# Nanobody swaps against universal stress protein UspA from Paracoccaceae

Target: MYRKIVFPVDLTHIDQLARALQTAIDLALHYKAEICFLGVTGTAPSAIARTPHDYENKLAAFASEQGLAHGLTTSFKACLSHDPTIDTDKTLLAAIEELGGDLVVMQTHAPQALDYVWAGHGDTIAARSQASVFLVR

Starting nanobody (both chains numbered sequentially, without antibody conventions): EVQLVESGGGVVQPGGSLRLSCAASGSISSFDIMAWYRQAPGKQRELVALITLAGSINSADSVKGRFTISRVNAKDTVYLQMNSLRPEDTALYYCYMQKVYDGEKIDYWGQGTLVTVSS

The predicted pose of the binder on its target:
């Protein structure tokens, strides 16, 4: 049914995404699909990464951890955003198309993480993407 | 080039304990993931436990509560403490380490140490 799941991840709030992450893992195991972990980072240092290259390495390591822990094929894509509040929908839509993702599994909101980078973008993705979308609350 | 050498395998009775060691020829602080895998005769290699550089730990359900992975960076060594051993834990145990360099995964495997659990 599905072959490539795209999972938008926020590495600074991964503990808030456990249900969505487990959902993506369960679906990937069921369909024998791969998961691509999609991240977005700015050019300035943050709590998780000092540079975009450092961010990319951490995202790659996270993807590897999930793949090894669950016996899944995983990949990653780190996108650079100069203003994540303005171009996040465009970045996510473009990445899903470029990756050939046929299912997006994402956490819609993180009540205990007001700066969750993907908060509220699920509605736009569901309306505009050609992929199926599984929004986890 | 990093080499991984396992030790600590042997024959033990059910309920016994063993501690496996994996000595690396280079600094283990350069690796993102360090793990133990095992392969029983006629079976596929499976993950036993992994530990990340950040300290995240994942263990197979079959060994949770009995096996503990740890690392000592100063000794460039990763350990697997195996308690309450069962006959189904009999396998060749492999050390594994992975790093991401310039977006590429580079991985290393040890040659394995045999663990036999029998009465």
């Amino acid at each position: 049914m599905y072959r490539k799941i795209v999972f938008p991840v926020d590495l600074t709030h991964i503990d808030q995404l456990a249900r969505a992450l487990q959902t993506a893992i369960d679906l990937a195991l069921h369909y024998k699909a791969e998961i691509c972990f999609l991240g977005v980072t700015g050019t300035a240092p943050s709590a998780i990464a000092r540079t975009p290259h450092d961010y990319e390495n951490k995202l790659a390591a996270f993807a590897s951890e999930q793949g090894l822990a669950h016996g899944l094929t995983t990949s990653f894509k780190a996108c650079l955003s100069h203003d994540p509040t303005i171009d996040t929908d465009k970045t996510l839509l473009a990445a899903i198309e470029e990756l050939g993702g046929d299912l997006v599994v994402m956490q819609t909101h993180a009540p205990q993480a007001l700066d969750y980078v993907w908060a509220g973008h699920g509605d736009t993705i569901a309306a505009r993407s050609q992929a199926s979308v599984f929004l986890v609350r | 080039e990093v080499q991984l050498v396992e030790s600590g395998g042997g024959v033990v009775q059910p309920g016994g304990s063993l501690r496996l060691s994996c000595a690396a020829s280079g600094s283990i602080s350069s690796f993102d993931i360090m793990a133990w895998y095992r392969q029983a005769p006629g079976k596929q290699r499976e993950l036993v436990a992994l530990i990340t550089l950040a300290g995240s730990i994942n263990s197979a359900d079959s060994v949770k509560g009995r096996f503990t992975i740890s690392r000592v960076n100063a000794k460039d060594t990763v350990y697997l403490q195996m308690n309450s051993l069962r006959p189904e834990d009999t396998a060749l145990y492999y050390c594994y380490m992975q790093k991401v360099y310039d977006g590429e995964k580079i991985d290393y495997w040890g040659q394995g140490t045999l663990v036999t659990v029998s009465s």

All structures, and all verdicts on whether binding rises, falls or holds, are computed rather than measured.

## L to I at position 50, G to Y at position 103

True or false: these swaps barely change predicted binding relative to the parent, the best design so far.

False; predicted binding deteriorates. The parent's L50, in CDR2, rests against target A69, and its G103, in CDR3, grazes target N57 and F76. The mutant has no reliable pose, so both swaps are dropped without either being singled out.

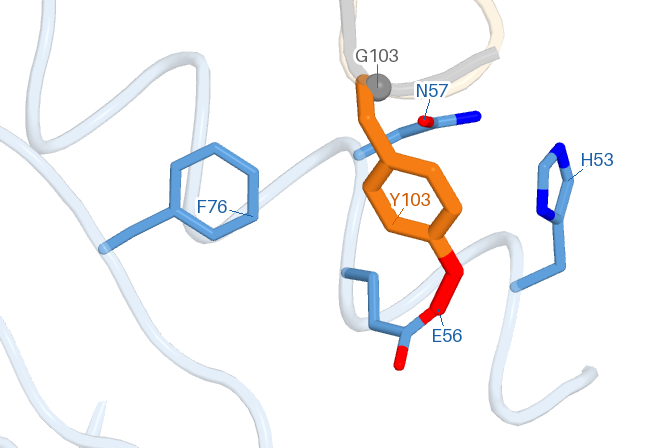
G to Y at position 103 near target H53, E56, N57 and F76, with the old residue gray, the new orange and the target blue. In every panel, a dashed line is a polar contact in that particular model; a bond that most other predictions lack is treated as absent in the text.

## T to V at position 52, N to D at position 58

Is this mutant predicted to be better, worse or equivalent?

Worse, and the parent stays. In CDR2, T52 lies against target E65, while N58 hydrogen-bonds to E65 and touches target A69. No dependable pose emerges. Losing a hydroxyl and adding a negative charge beside that glutamate could both hurt.

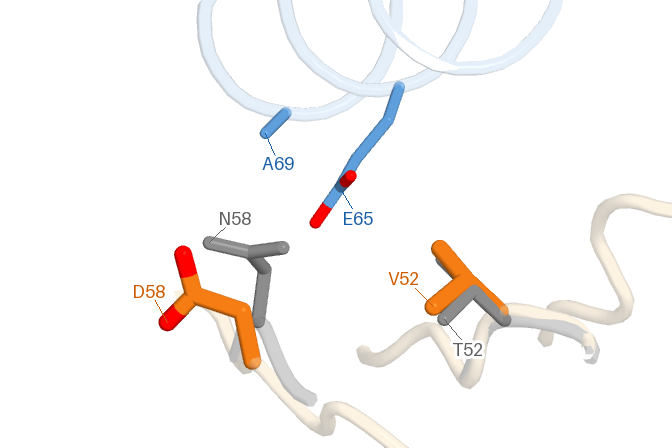
The swaps at 52 and 58, overlaid on the parent's pose, near target E65 and A69.

## V to I at position 100

Could you say whether the nanobody is expected to attach better after this swap?

Yes, far better, and this mutant becomes the parent. In CDR3, V100 sits against target A60, whereas I100 meets target N57 and A61. The extra carbon probably lets it cover more of this helix, where small alanines leave room.

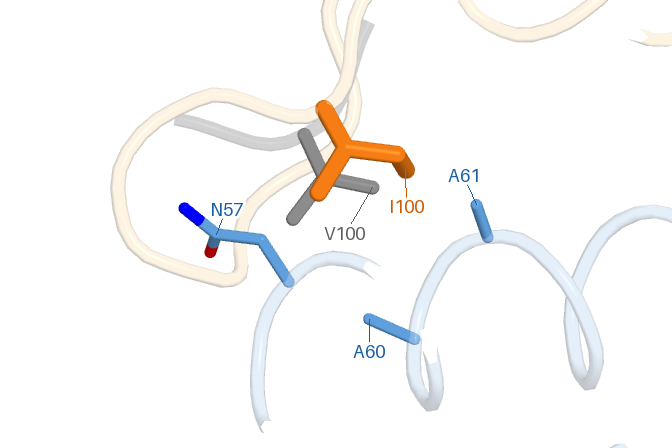
V to I at position 100, with target N57, A60 and A61.

## S to E at position 56, D to E at position 102

Do these swaps make a better predicted binder?

No, a far worse one, and neither is kept. The parent's S56 hydrogen-bonds to target E65, and its D102 leans on target H53. The mutant cannot be placed with confidence. A glutamate at 56 may repel E65, though the longer side chain at 102 could also matter.

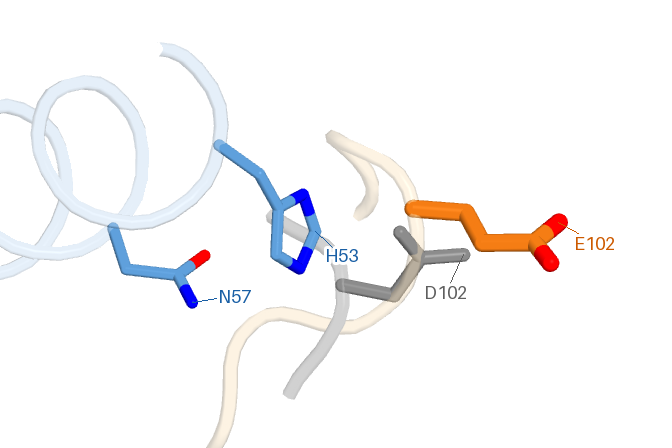
D to E at position 102, with target H53 and N57.

## I to V at position 100, D to Y at position 102

Can you tell me whether predicted binding gets worse or better here?

Worse, most likely, so the parent stands. Binder Y102 touches target H53, as D102 does. V100 still meets target N57 but trades A61 for A60. The smaller side chain is a plausible cause, given the earlier gain from isoleucine.

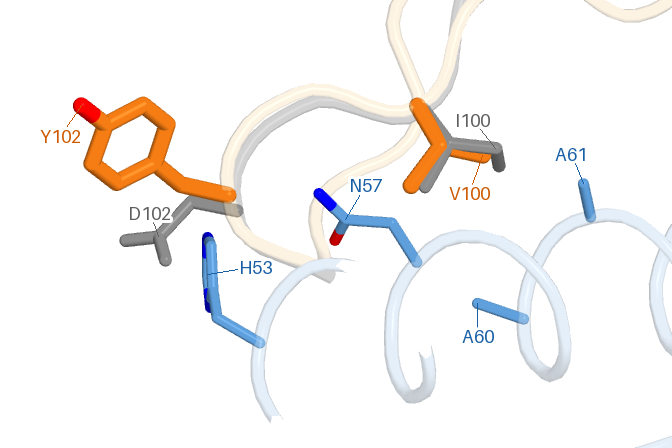
The swaps at 100 and 102, with target H53, N57, A60 and A61.

## N to F at position 58, G to H at position 103

True or false: this pair leaves predicted binding nearly unchanged.

False; it deteriorates, and the pair is discarded. Binder F58 still touches target A69 but cannot hydrogen-bond to target E65, and binder S56 loses its bond to E65 too. Binder H103 gains a hydrogen bond to target E56 and contact with F76, but lacks G103's backbone bond to target N57. The new contacts apparently cannot offset the losses.

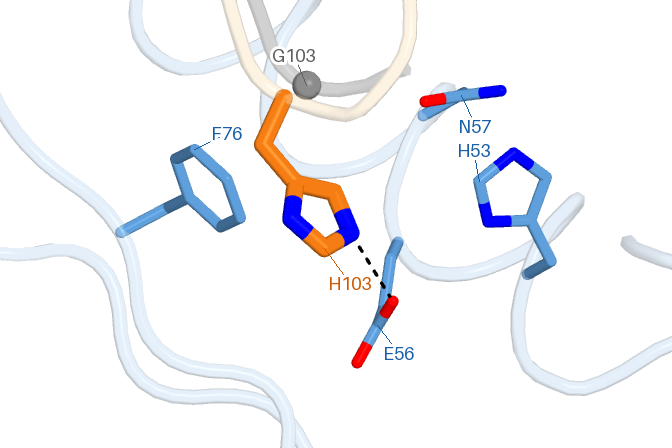
G to H at position 103, with target H53, E56, N57 and F76.

## M to T at position 34, S to N at position 56, Q to E at position 98

How does this mutant rate in prediction: better, worse or equivalent?

Better, and all three swaps carry forward. Binder position 34, in CDR1, has no steady target contact either way. N56 only brushes target E65, giving up serine's hydrogen bond, while E98 in CDR3 keeps glutamine's bond to target S64. Binder I100 adds contact with target A60. A charged acceptor may suit the S64 hydroxyl, but no swap can be credited alone.

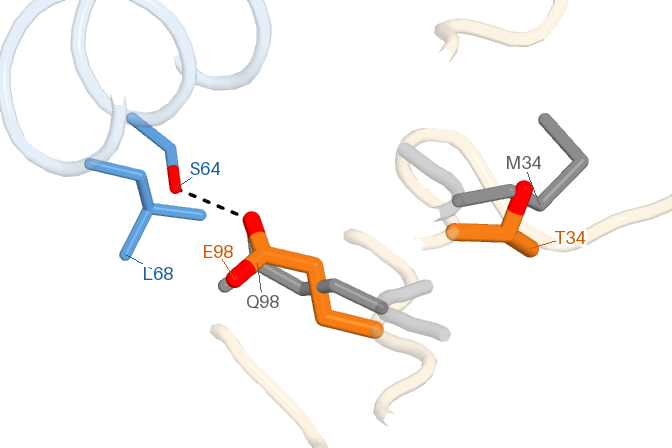
The swaps at 98 and 34, with target S64 and L68.

## L to I at position 53, Y to V at position 101

Could you say whether this mutant is expected to attach better than its parent?

Yes, it is, and it becomes the new parent. Binder position 53 has no steady target contact before or after. Neither does Y101, and V101 merely skims target N57. The contacts do not explain the gain.

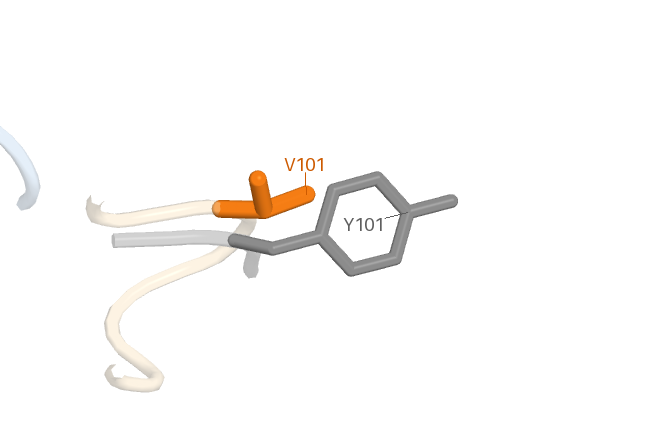
Y to V at position 101, with no target residue close enough to draw.

## L to I at position 50

Does this swap on its own make a better predicted binder?

No, a far worse one, so leucine stays. Binder L50 nestles against target L68 and A69, while the mutant finds no reliable pose. Isoleucine is just as large and oily but branches nearer the backbone, which suggests that shape matters at this patch.

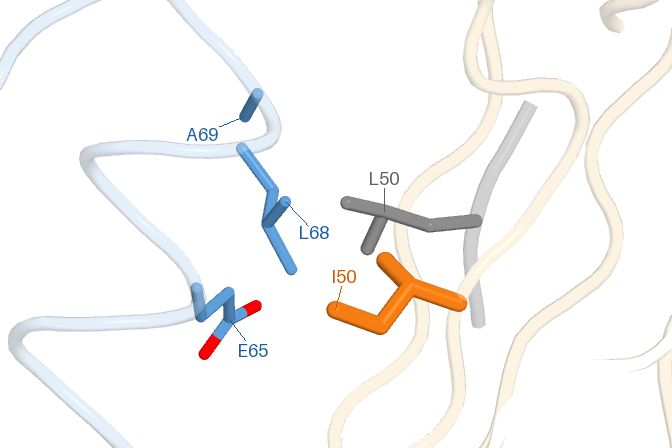
L to I at position 50, with target E65, L68 and A69.

## S to G at position 30, K to G at position 105

Can you tell me which way predicted binding moves with these glycines?

It most likely gets far worse, and neither is kept. The parent's S30 has no steady target contact, and its K105 only grazes target S64. Such light contact hardly explains the mutant's lack of a trustworthy pose; glycine may loosen CDR1 or CDR3.

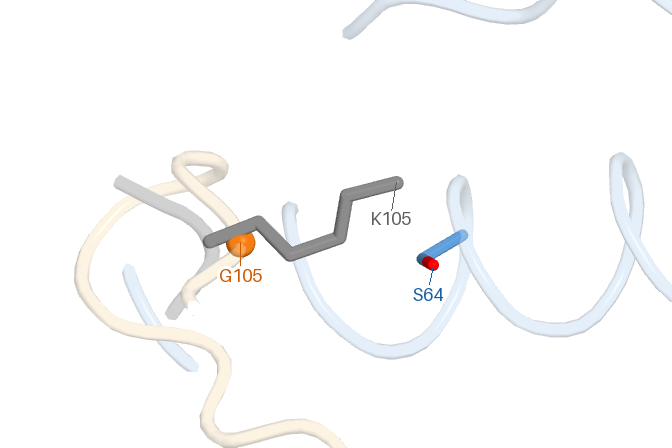
K to G at position 105, overlaid on the parent's pose, near target S64.

## D to Y at position 32, N to V at position 58, V to T at position 101

True or false: these swaps have little effect on predicted binding.

False; it deteriorates sharply, and the parent remains. Binder D32 rests on target A61, N58 bonds to target E65 and touches A69, and V101 skims target N57. The mutant has no convincing pose. Valine cannot supply N58's hydrogen bond and tyrosine may crowd A61, but the effects cannot be separated.

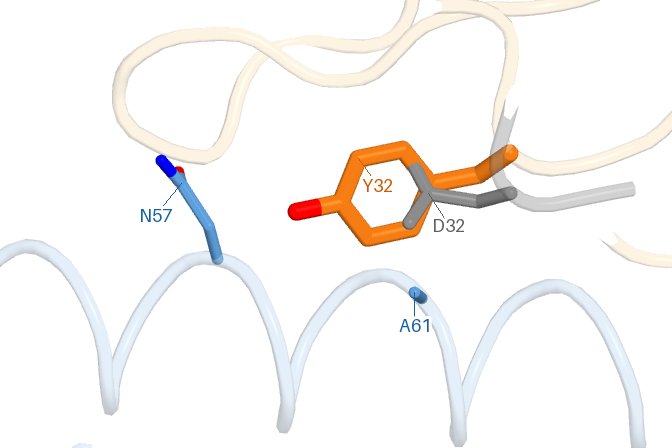
D to Y at position 32, with target N57 and A61.

## K to G at position 105, D to P at position 107

Is the prediction for this pair better, worse or equivalent?

Far worse, with no reliable pose, and both swaps are dropped. Binder K105 just reaches target S64, and D107 has no steady target contact. Glycine and proline may disturb CDR3's shape. Both mutants with G105 fare badly, though neither isolates it.

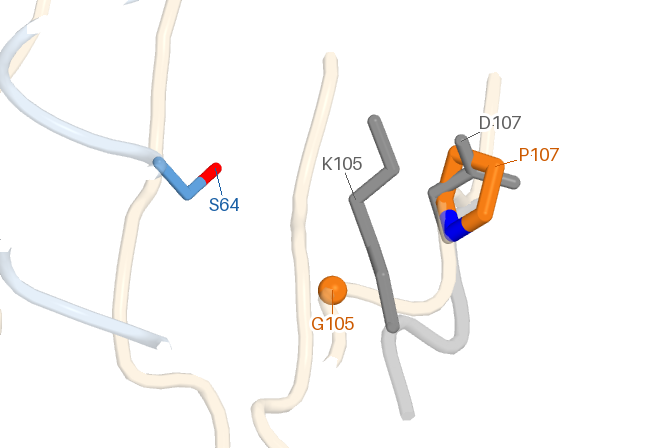
The swaps at 105 and 107, overlaid on the parent's pose, near target S64.

## E to S at position 98

Could you say whether attachment is expected to improve with this swap?

No, it is predicted to be far weaker, so glutamate stays. Binder E98 hydrogen-bonds to target S64, and the mutant has no dependable pose. Serine is probably too short to span a gap that both glutamine and glutamate bridge.

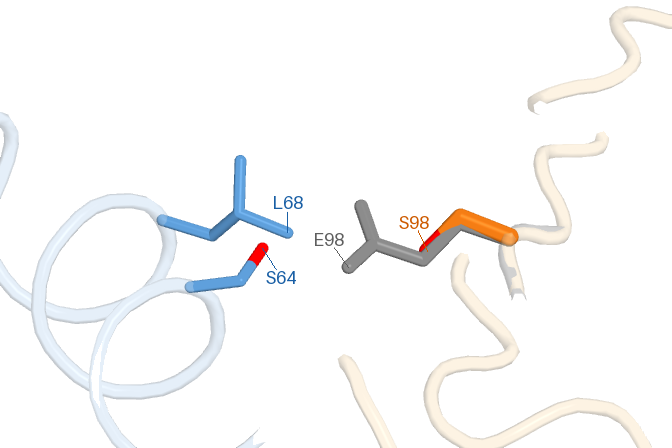
E to S at position 98, overlaid on the parent's pose, near target S64 and L68.

## D to N at position 32, Y to M at position 96

Does this pair make the nanobody a better predicted binder?

No, a far worse one, and it is set aside. Binder N32 keeps D32's contact with target A61 and adds N57, while M96 loses Y96's light touch on target L68. The pose shifts: binder I33 and T52 gain target A61, and I100 gains target F76. However, binder I33 leaves target L68, and L50 and N58 leave target A69. Slipping off that hydrophobic patch may be the cost.

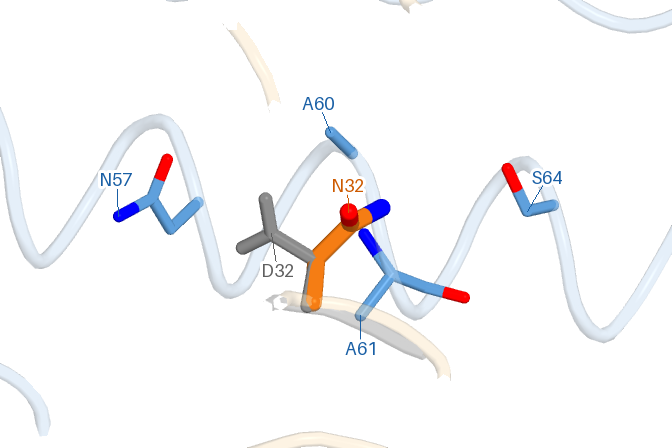
D to N at position 32, with the parent overlaid on the new pose, near target N57, A60, A61 and S64.

## N to S at position 56, I to V at position 100

Can you tell me whether these reversions make predicted binding worse or better?

Far worse, most likely, so the parent is retained. Binder S56 recovers its hydrogen bond to target E65. V100 keeps target N57 and A60 but loses A61, and binder L50 loses target A69. The packing seems to be worth more than the restored bond.

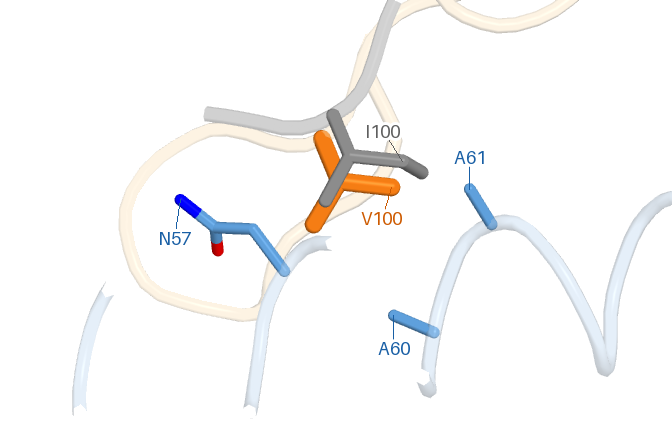
I to V at position 100, with target N57, A60 and A61.

## E to N at position 98, D to S at position 102, G to Y at position 103

True or false: predicted binding changes very little with these CDR3 swaps.

False; it falls steeply, and none is kept. In the parent, E98 hydrogen-bonds to target S64, D102 to target H53, and the G103 backbone to target N57. The mutant cannot be confidently placed. Shorter side chains at 98 and 102 and a bulky one at 103 could disrupt any of these bonds.

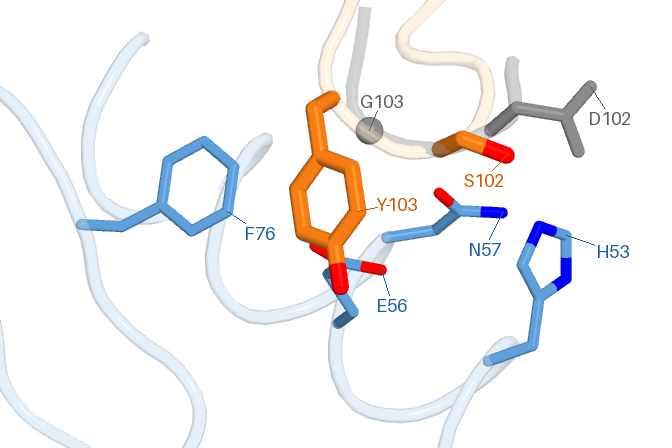
The swaps at 102 and 103, overlaid on the parent's pose, near target H53, E56, N57 and F76.

## I to Y at position 100, D to Q at position 102

Does this mutant come out better, worse or equivalent in predicted binding?

About equivalent, so the parent stays. Binder Y100 covers target N57, A60 and A61, like isoleucine, and also reaches S64. Q102 gives up D102's hold on target H53 but forms a backbone hydrogen bond to target N57, while binder L50 loses target A69. Gains and losses may cancel.

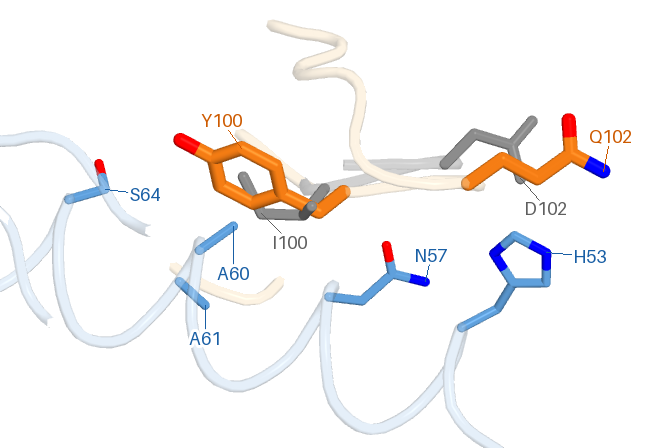
The swaps at 100 and 102, with target H53, N57, A60, A61 and S64.

## T to R at position 52, E to Y at position 98

Could you say whether the nanobody is expected to attach better with this pair?

No, far less well, and both swaps are rejected. Binder T52 lies against target E65, and E98 bonds to target S64. Arginine could in principle pair with E65, but no reliable pose appears. Either bulky replacement may crowd the helix.

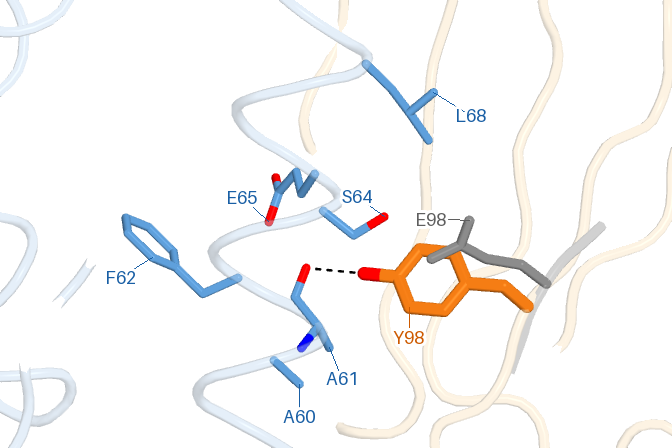
E to Y at position 98, with target A60, A61, F62, S64, E65 and L68.

## The best design and what the target wants

Which design comes out on top?

It carries T34, I53, N56, E98, I100 and V101, and is predicted to bind far better than the start, with moderate confidence in its interface.

Its sequence is: EVQLVESGGGVVQPGGSLRLSCAASGSISSFDITAWYRQAPGKQRELVALITIAGNINSADSVKGRFTISRVNAKDTVYLQMNSLRPEDTALYYCYMEKIVDGEKIDYWGQGTLVTVSS

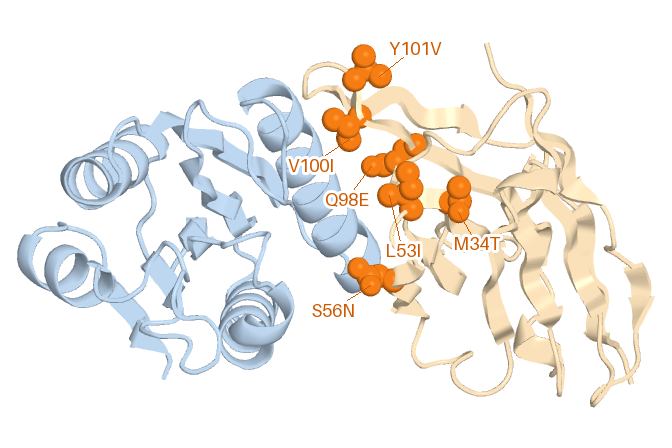
The final complex, with the target pale blue, the binder pale orange and side chains that differ from the start as orange spheres.

What do the predictions favor against UspA?

They favor a binder that covers the helical surface from target H53 to A69. Binder position 100 wants a hydrophobic side chain larger than valine over target N57, A60 and A61: isoleucine gives the clearest gain, and tyrosine is tolerated alongside Q102. Position 50 wants leucine against target L68 and A69, with binder I33 also covering L68. Position 98 wants a long hydrogen-bonding side chain, glutamate or glutamine, for target S64.

The favored design also keeps binder N58 bonded to target E65, T52 against E65, D32 on target A61, D102 bonded to target H53, and the G103 backbone bonded to target N57. These positions change only in combination, so their individual importance is less certain.

The predictions argue most directly against I50, S98 and V100 in the binder. More tentatively, they discourage acidic residues facing target E65, bulky residues at binder position 103, and new glycines or prolines in the loops.